Interviewer: The target is a bacterial DUF2829 domain-containing protein: MNKSVSKRNVAGYEGYVSWLPEAVFEKIYEEIKPAHDGFCFGQALRRLALGDCVQRRGWNGKGMHLFLVHGNAVNQALYNYLDDPDNTKHNTSVRDAIYMLTADNQLVPWVASQDDLLAKDWVVVD

The starting binder is: SKEKEEEMKEIREKIKDYEKVIKFLKEELKNEDLSKEERKQKKPLIRIFEVFIKQTEKDLEKLEKE

Backbone model:
């Protein structure tokens, strides 16, 4: 058996085993926390899917938050209000996407950084 | 160029269409018969179309400067 193959497998097993117990502990502990405490991005994503807006406590911009755009609602509004039954002018399918409202009241598509994905200071906003 | 002018015209038409959608949404939100749930669904759409307008305006500005 090749030693580098064993190290790769052992590293995978060691990383997997070592990581899995800690990950389970952290998820259980976060679910016990009061709702006003910061939570991980996994819970932030669940809150976004439910229609809530979320932000990081570390964001220093007043009113900065994320929300999920439901693409089918946008597409239905385009169809309903522009009266284009063949949908030839606006045959643009909008997909679900997360947007950020910036501090200067601009909406921009949001791309998560590694810091955002690993953050535990997510909270729900109004 | 002719092709640039036509592209700019198409982009301006998109902006006008998005403005039209926003106008209709605002008029519907003035309707006293809308339920609270309908209002919750329609208000965020206005902001989404405002985003589309701003992004489309940036596209137009970029094209004008080429």
């Amino acid at each position: 058996m090749n030693k580098s193959v064993s190290k790769r497998n052992v590293a995978g097993y060691e990383g997997y085993v070592s990581w899995l117990p800690e990950a389970v502990f952290e998820k259980i502990y976060e679910e016990i926390k009061p709702a006003h405490d910061g939570f991980c991005f996994g819970q932030a994503l669940r809150r976004l899917a439910l229609g809530d807006c979320v932000q990081r406590r570390g964001w220093n911009g007043k009113g900065m938050h994320l929300f999920l755009v439901h693409g089918n609602a946008v597409n239905q509004a385009l169809y309903n209000y522009l009266d284009d039954p063949d949908n030839t002018k606006h045959n643009t399918s909008v997909r679900d996407a997360i947007y950020m409202l910036t501090a200067d009241n601009q909406l921009v598509p949001w791309v998560a950084s590694q810091d955002d994905l690993l953050a535990k200071d997510w909270v729900v906003v109004d | 160029s002719k092709e640039k002018e036509e592209e700019m015209k198409e982009i301006r038409e998109k902006i006008k269409d998005y403005e039209k959608v926003i106008k209709f949404l605002k008029e519907e939100l003035k309707n006293e018969d809308l339920s609270k749930e309908e209002r919750k669904q329609k208000k965020p759409l206005i902001r989404i179309f405002e985003v589309f307008i701003k992004q489309t305006e940036k596209d137009l500005e970029k094209l004008e400067k080429e």

All structures and binding effects here are computed, not measured. What does Asp17→Trp/Leu45→Val do to the binder?

Designer: It gives a predicted loss. In the parent sequence, Asp17 hydrogen-bonds to target His90, while Leu45 rests against target Ala73 and Val74. The variant has no reliable placement, and either substitution could be responsible.

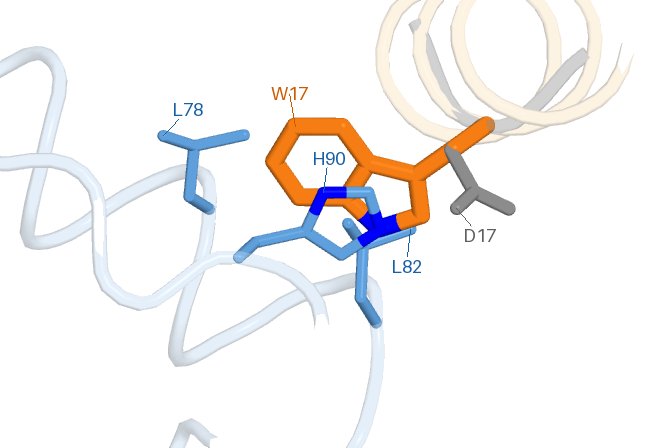
Asp17→Trp overlaid on the parent's pose near target Leu78, Leu82 and His90, with the old side chain gray, the new orange and target residues blue. In every panel, a dashed line is a polar contact in that particular model; the text counts only contacts that most of the models share.

Interviewer: What about Phe24→Met/Arg47→Lys?

Designer: Predicted binding is essentially unchanged, so the parent sequence stays. Methionine preserves the first helix's contact with target Tyr81. On the second helix, lysine loses arginine's hydrogen bond to target Asn105 and only grazes the surface, suggesting that bond is dispensable.

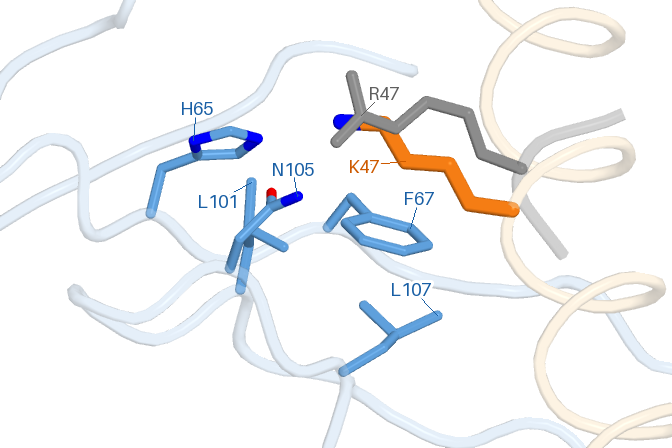
Arg47→Lys among target His65, Phe67, Leu101, Asn105 and Leu107.

Interviewer: And Pro44→Asn/Lys54→Ser, both in the second helix?

Designer: That is a predicted gain, and both carry forward. Pro44 has no lasting target contact, whereas Asn44 hydrogen-bonds to the backbone of target Gly51 and meets target Phe67. Position 54 merely brushes target Gln106 either way. The new amide, and perhaps a steadier helix without proline, could explain the gain, though neither substitution is tested alone.

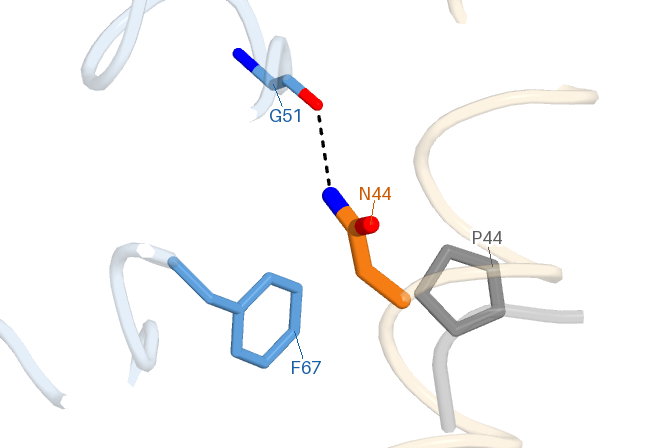
Pro44→Asn beside target Gly51 and Phe67.

Interviewer: How does Arg47→Val fare?

Designer: Expected affinity stays about level, and valine is not kept. Both side chains lie against target Phe67, and binder Lys40 picks up contact with target Gly51. A positive charge at 47 appears optional.

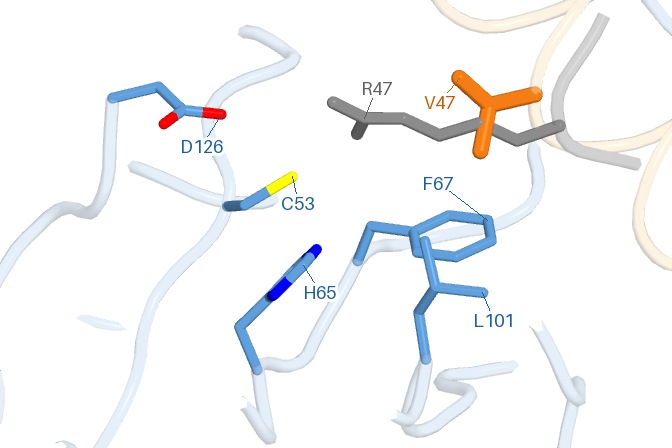
Arg47→Val near target Cys53, His65, Phe67 and Leu101.

Interviewer: What happens with Asp17→Ile/Lys40→Trp?

Designer: A large predicted loss follows, with no dependable bound arrangement. In this parent sequence, Asp17 forms a salt bridge with target Lys89, and Lys40 forms one with target Asp52. Uncharged replacements can sustain neither, which plausibly loosens both helices from the target.

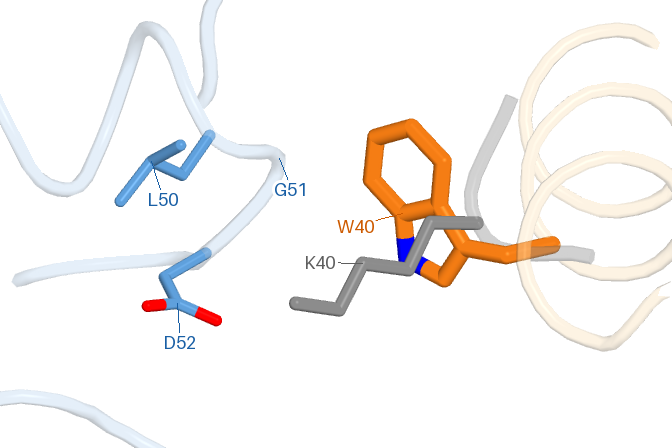
Lys40→Trp beside target Leu50, Gly51 and Asp52.

Interviewer: And Asp17→Met/Tyr18→His/Leu45→Phe?

Designer: Predicted binding is sharply reduced, and the binder's placement becomes uncertain. Methionine lacks aspartate's charge, histidine offers less surface than Tyr18 lays against target Leu78 and His90, and phenylalanine may crowd target Ala73, Val74 and Ala77. Their individual effects cannot be separated.

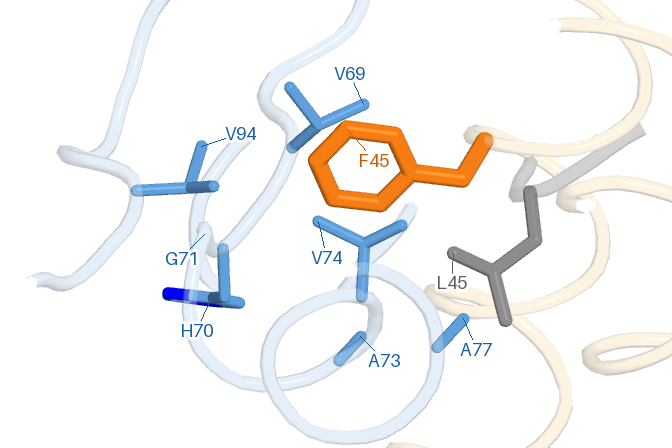
Leu45→Phe near target Val69, Ala73, Val74 and Ala77.

Interviewer: What does Leu25→Trp/Glu50→Gln do?

Designer: It is expected to reduce affinity. Leu25 sits against target Tyr81, while Glu50 scarcely reaches target Asn105. Crowding by the bulky indole seems the likelier cause, but there is no trustworthy complex to confirm it.

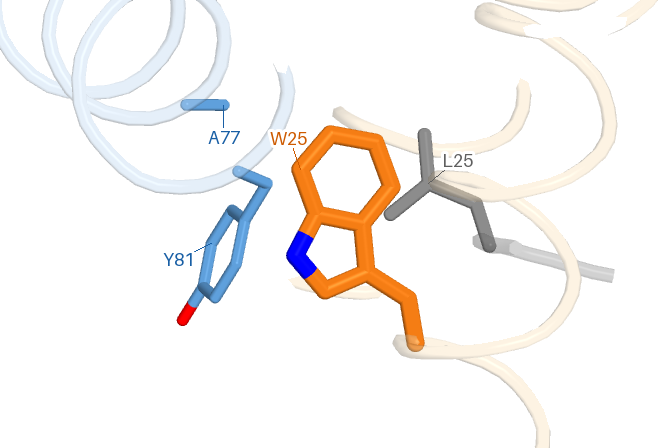
Leu25→Trp beside target Ala77 and Tyr81.

Interviewer: How about Asp17→His alone?

Designer: The predicted loss is large, and no convincing binding mode remains. This isolates Asp17, which touches target Leu82, hydrogen-bonds to target His90 and pairs with target Lys89. A mostly neutral ring apparently cannot stand in for that compact carboxylate.

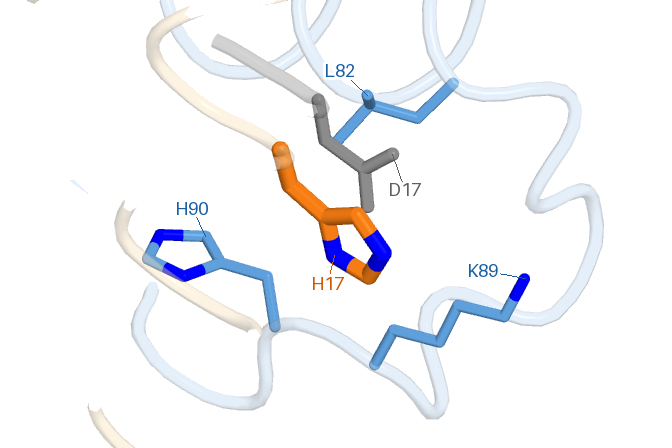
Asp17→His among target Leu82, Lys89 and His90.

Interviewer: And Lys20→Asn/Arg47→Tyr/Phe49→Gln?

Designer: Together they are expected to reduce affinity greatly, leaving the bound geometry unresolved. In the parent sequence, Lys20 meets target Leu82, Arg47 meets target Phe67, and Phe49 covers target Val74, Ala77 and Leu78. Putting a polar amide on that hydrophobic patch is a plausible cause, though the other substitutions may contribute.

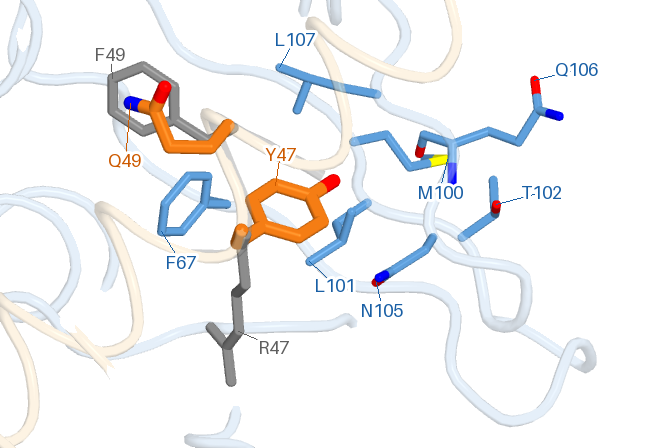
Arg47→Tyr/Phe49→Gln overlaid on the parent's pose, with target Phe67, Leu101, Asn105 and Leu107.

Interviewer: What comes of Phe24→Gly?

Designer: Predicted binding is improved, and this becomes the parent sequence. The ring's contact with target Tyr81 gives way to a hydrogen bond between that tyrosine and the binder's backbone. Binder Val21 also reaches target Ala77, binder Glu37 meets target Leu50, and binder Gln41 hydrogen-bonds to the backbone of target Ala49. Glycine usually destabilizes helices, but here removing bulk seems to let the binder settle closer.

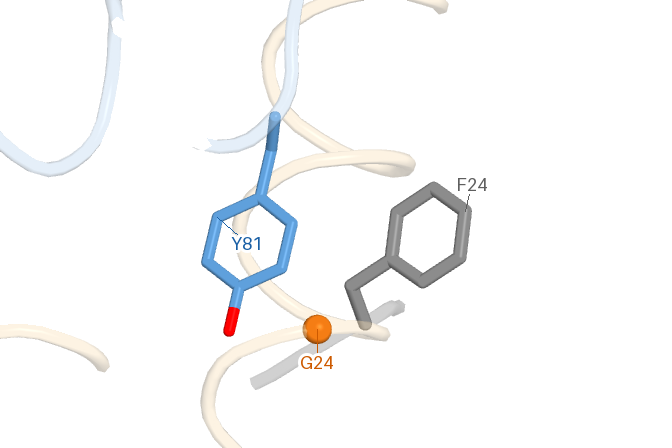
Phe24→Gly beside target Tyr81.

Interviewer: And Gln55→Asn?

Designer: No appreciable change is predicted, so glutamine stays. It only skims target Gln106 and Leu107, and the shorter asparagine gives up those marginal contacts at little apparent cost.

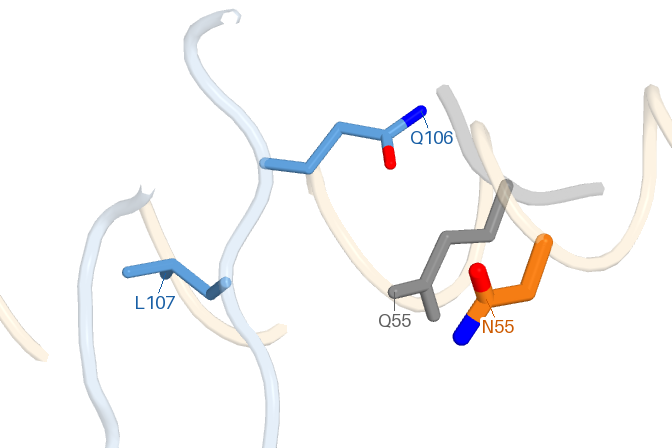
Gln55→Asn near target Gln106 and Leu107.

Interviewer: How does Leu25→Phe/Gln55→Phe/Lys58→Asn compare?

Designer: It brings a large predicted loss. Position 25 shifts from target Tyr81 to Ala77, while 55 and 58 lose their faint contacts around target Gln106. Binder Ile48 gains target Tyr99, but the Val21, Glu37 and Gln41 contacts that accompany Gly24 disappear. Extra bulk at 25 may undo the closer fit.

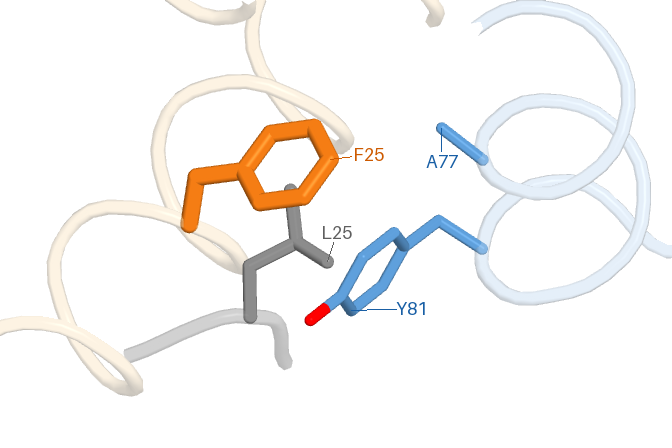
Leu25→Phe beside target Ala77 and Tyr81.

Interviewer: What about Lys14→Gln/Asp17→Pro/Lys20→Gln?

Designer: Predicted binding is much reduced, and the binder cannot be placed with confidence. The original residues together engage target Leu82 and His90. Proline removes the carboxylate and may kink the first helix, although the lysine replacements could matter too.

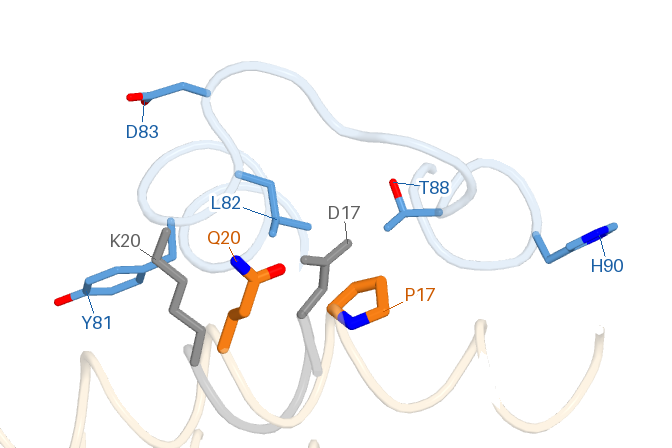
Asp17→Pro/Lys20→Gln near target Tyr81, Leu82 and His90.

Interviewer: And Lys14→Phe?

Designer: Modelled affinity holds roughly steady, and lysine is retained. The ring keeps contact with target His90 and adds target Lys89. Elsewhere, binder Gln41 gains a hydrogen bond to target His70 while binder Phe52 leaves target Val74, so the changes may cancel.

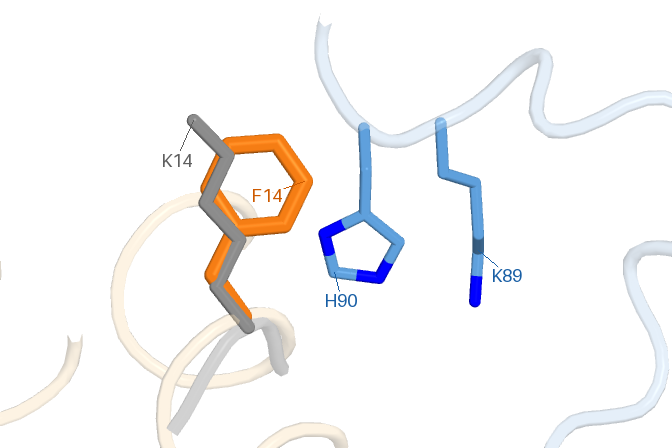
Lys14→Phe beside target Lys89 and His90.

Interviewer: What follows from Gly24→Asp/Gln41→Asn?

Designer: The result is a predicted loss. Asp24 touches target Tyr81 without glycine's backbone hydrogen bond, and the shorter Asn41 no longer reaches the backbone of target Ala49. Binder Val21 and Glu37 also lose target Ala77 and Leu50, respectively, suggesting a looser fit that either substitution could cause.

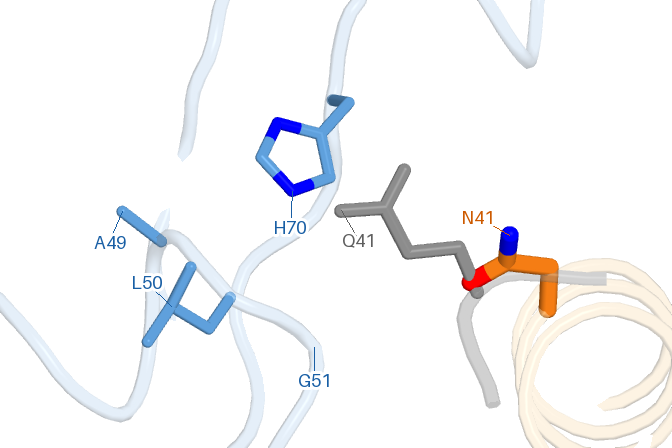
Gln41→Asn near target Ala49, Leu50, Gly51 and His70.

Interviewer: How about Glu37→Tyr/Arg47→Lys/Ile48→Val?

Designer: This is expected to enhance affinity greatly, and all three enter the parent sequence. Tyr37 keeps contact with target Leu50, where a ring may suit better than a charge. Lys47 retains this parent's hydrogen bond to target His65 and adds target Phe67. Val48 stays against target Phe67 and Val69 but trades Val74 for Leu107.

Binder Gln41 loses its bond to target Ala49, yet binder Val51 gains target Asn105 and Gln106, and binder Ser54 hydrogen-bonds to that same asparagine. The second helix seems to reseat, with no single substitution provably responsible.

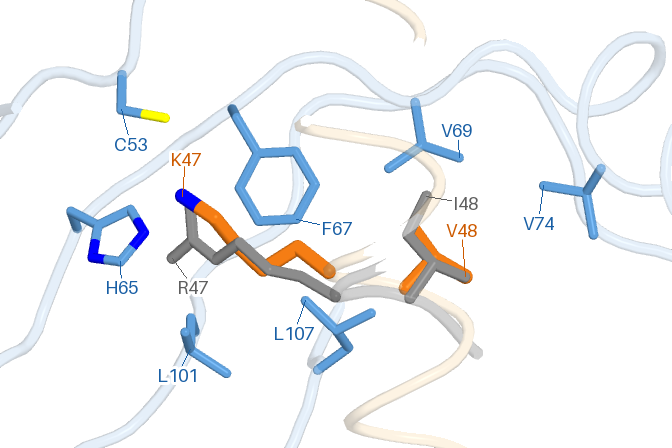
Ile48→Val/Arg47→Lys among target His65, Phe67, Val69, Val74 and Leu107.

Interviewer: And Gly24→Trp/Tyr37→Ser?

Designer: Predicted binding is strongly reduced. Trp24 leans on target Tyr81 in place of the backbone hydrogen bond, and Ser37 swaps packing against target Leu50 for a hydrogen bond to its backbone. Binder Val21 loses target Ala77, and binder Val51 loses target Asn105 and Gln106. The indole may wedge the partners apart, and losing tyrosine may add to the cost.

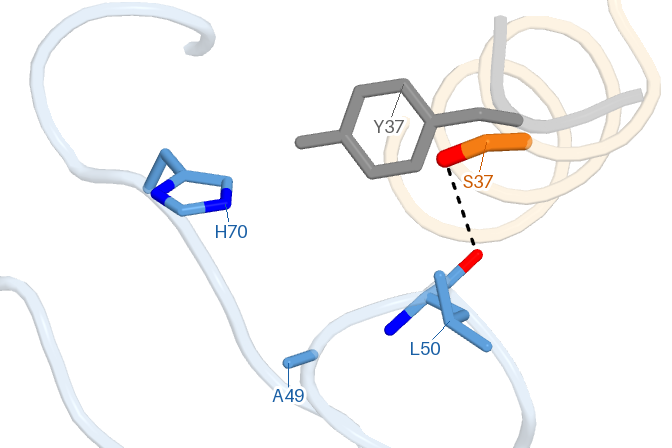
Tyr37→Ser near target Ala49, Leu50 and His70.

Interviewer: Which design comes out best overall?

Designer: The one carrying Phe24→Gly/Glu37→Tyr/Pro44→Asn/Arg47→Lys/Ile48→Val/Lys54→Ser, with a large predicted gain over the start and a confidently modelled interface. Its sequence is: SKEKEEEMKEIREKIKDYEKVIKGLKEELKNEDLSKYERKQKKNLIKVFEVFISQTEKDLEKLEKE

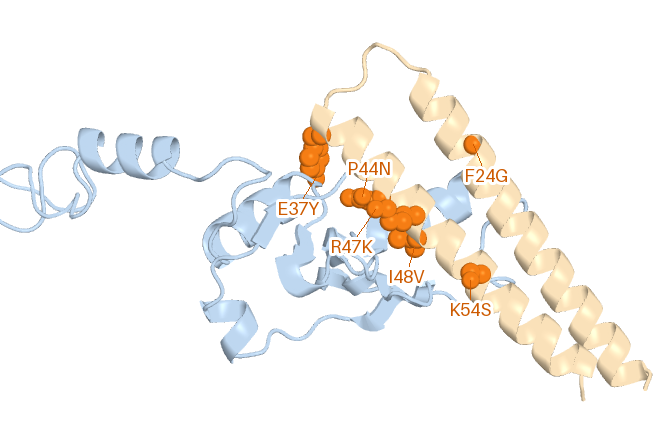
The final complex, with the target pale blue, the binder pale orange and side chains that differ from the start as orange spheres.

Interviewer: What does this target want from a binder?

Designer: On the first helix, the predictions favor aspartate at 17 beside target His90, a compact hydrophobic residue at 21 against target Ala77, Leu78, Tyr81 and Leu82, and glycine at 24. Target Tyr81 can then hydrogen-bond to both the binder's backbone and its Glu28.

On the second helix, they favor a hydrophobic face, with Leu45, Val48, Phe49 and Val51 covering the target surface around Phe67, Val74, Leu78 and Leu107. Around it, binder Tyr37 meets target Leu50, Lys40 pairs with target Asp52, and Asn44 and Ser54 hydrogen-bond to target Gly51 and Asn105, respectively. These preferences rest on contacts and combined substitutions, so they are less certain.

Binder positions 14, 47 and 55 tolerate some change. The predictions argue most directly against replacing Asp17, and more tentatively against adding bulk at 24 or 25, removing the charge at 40, or making 49 polar.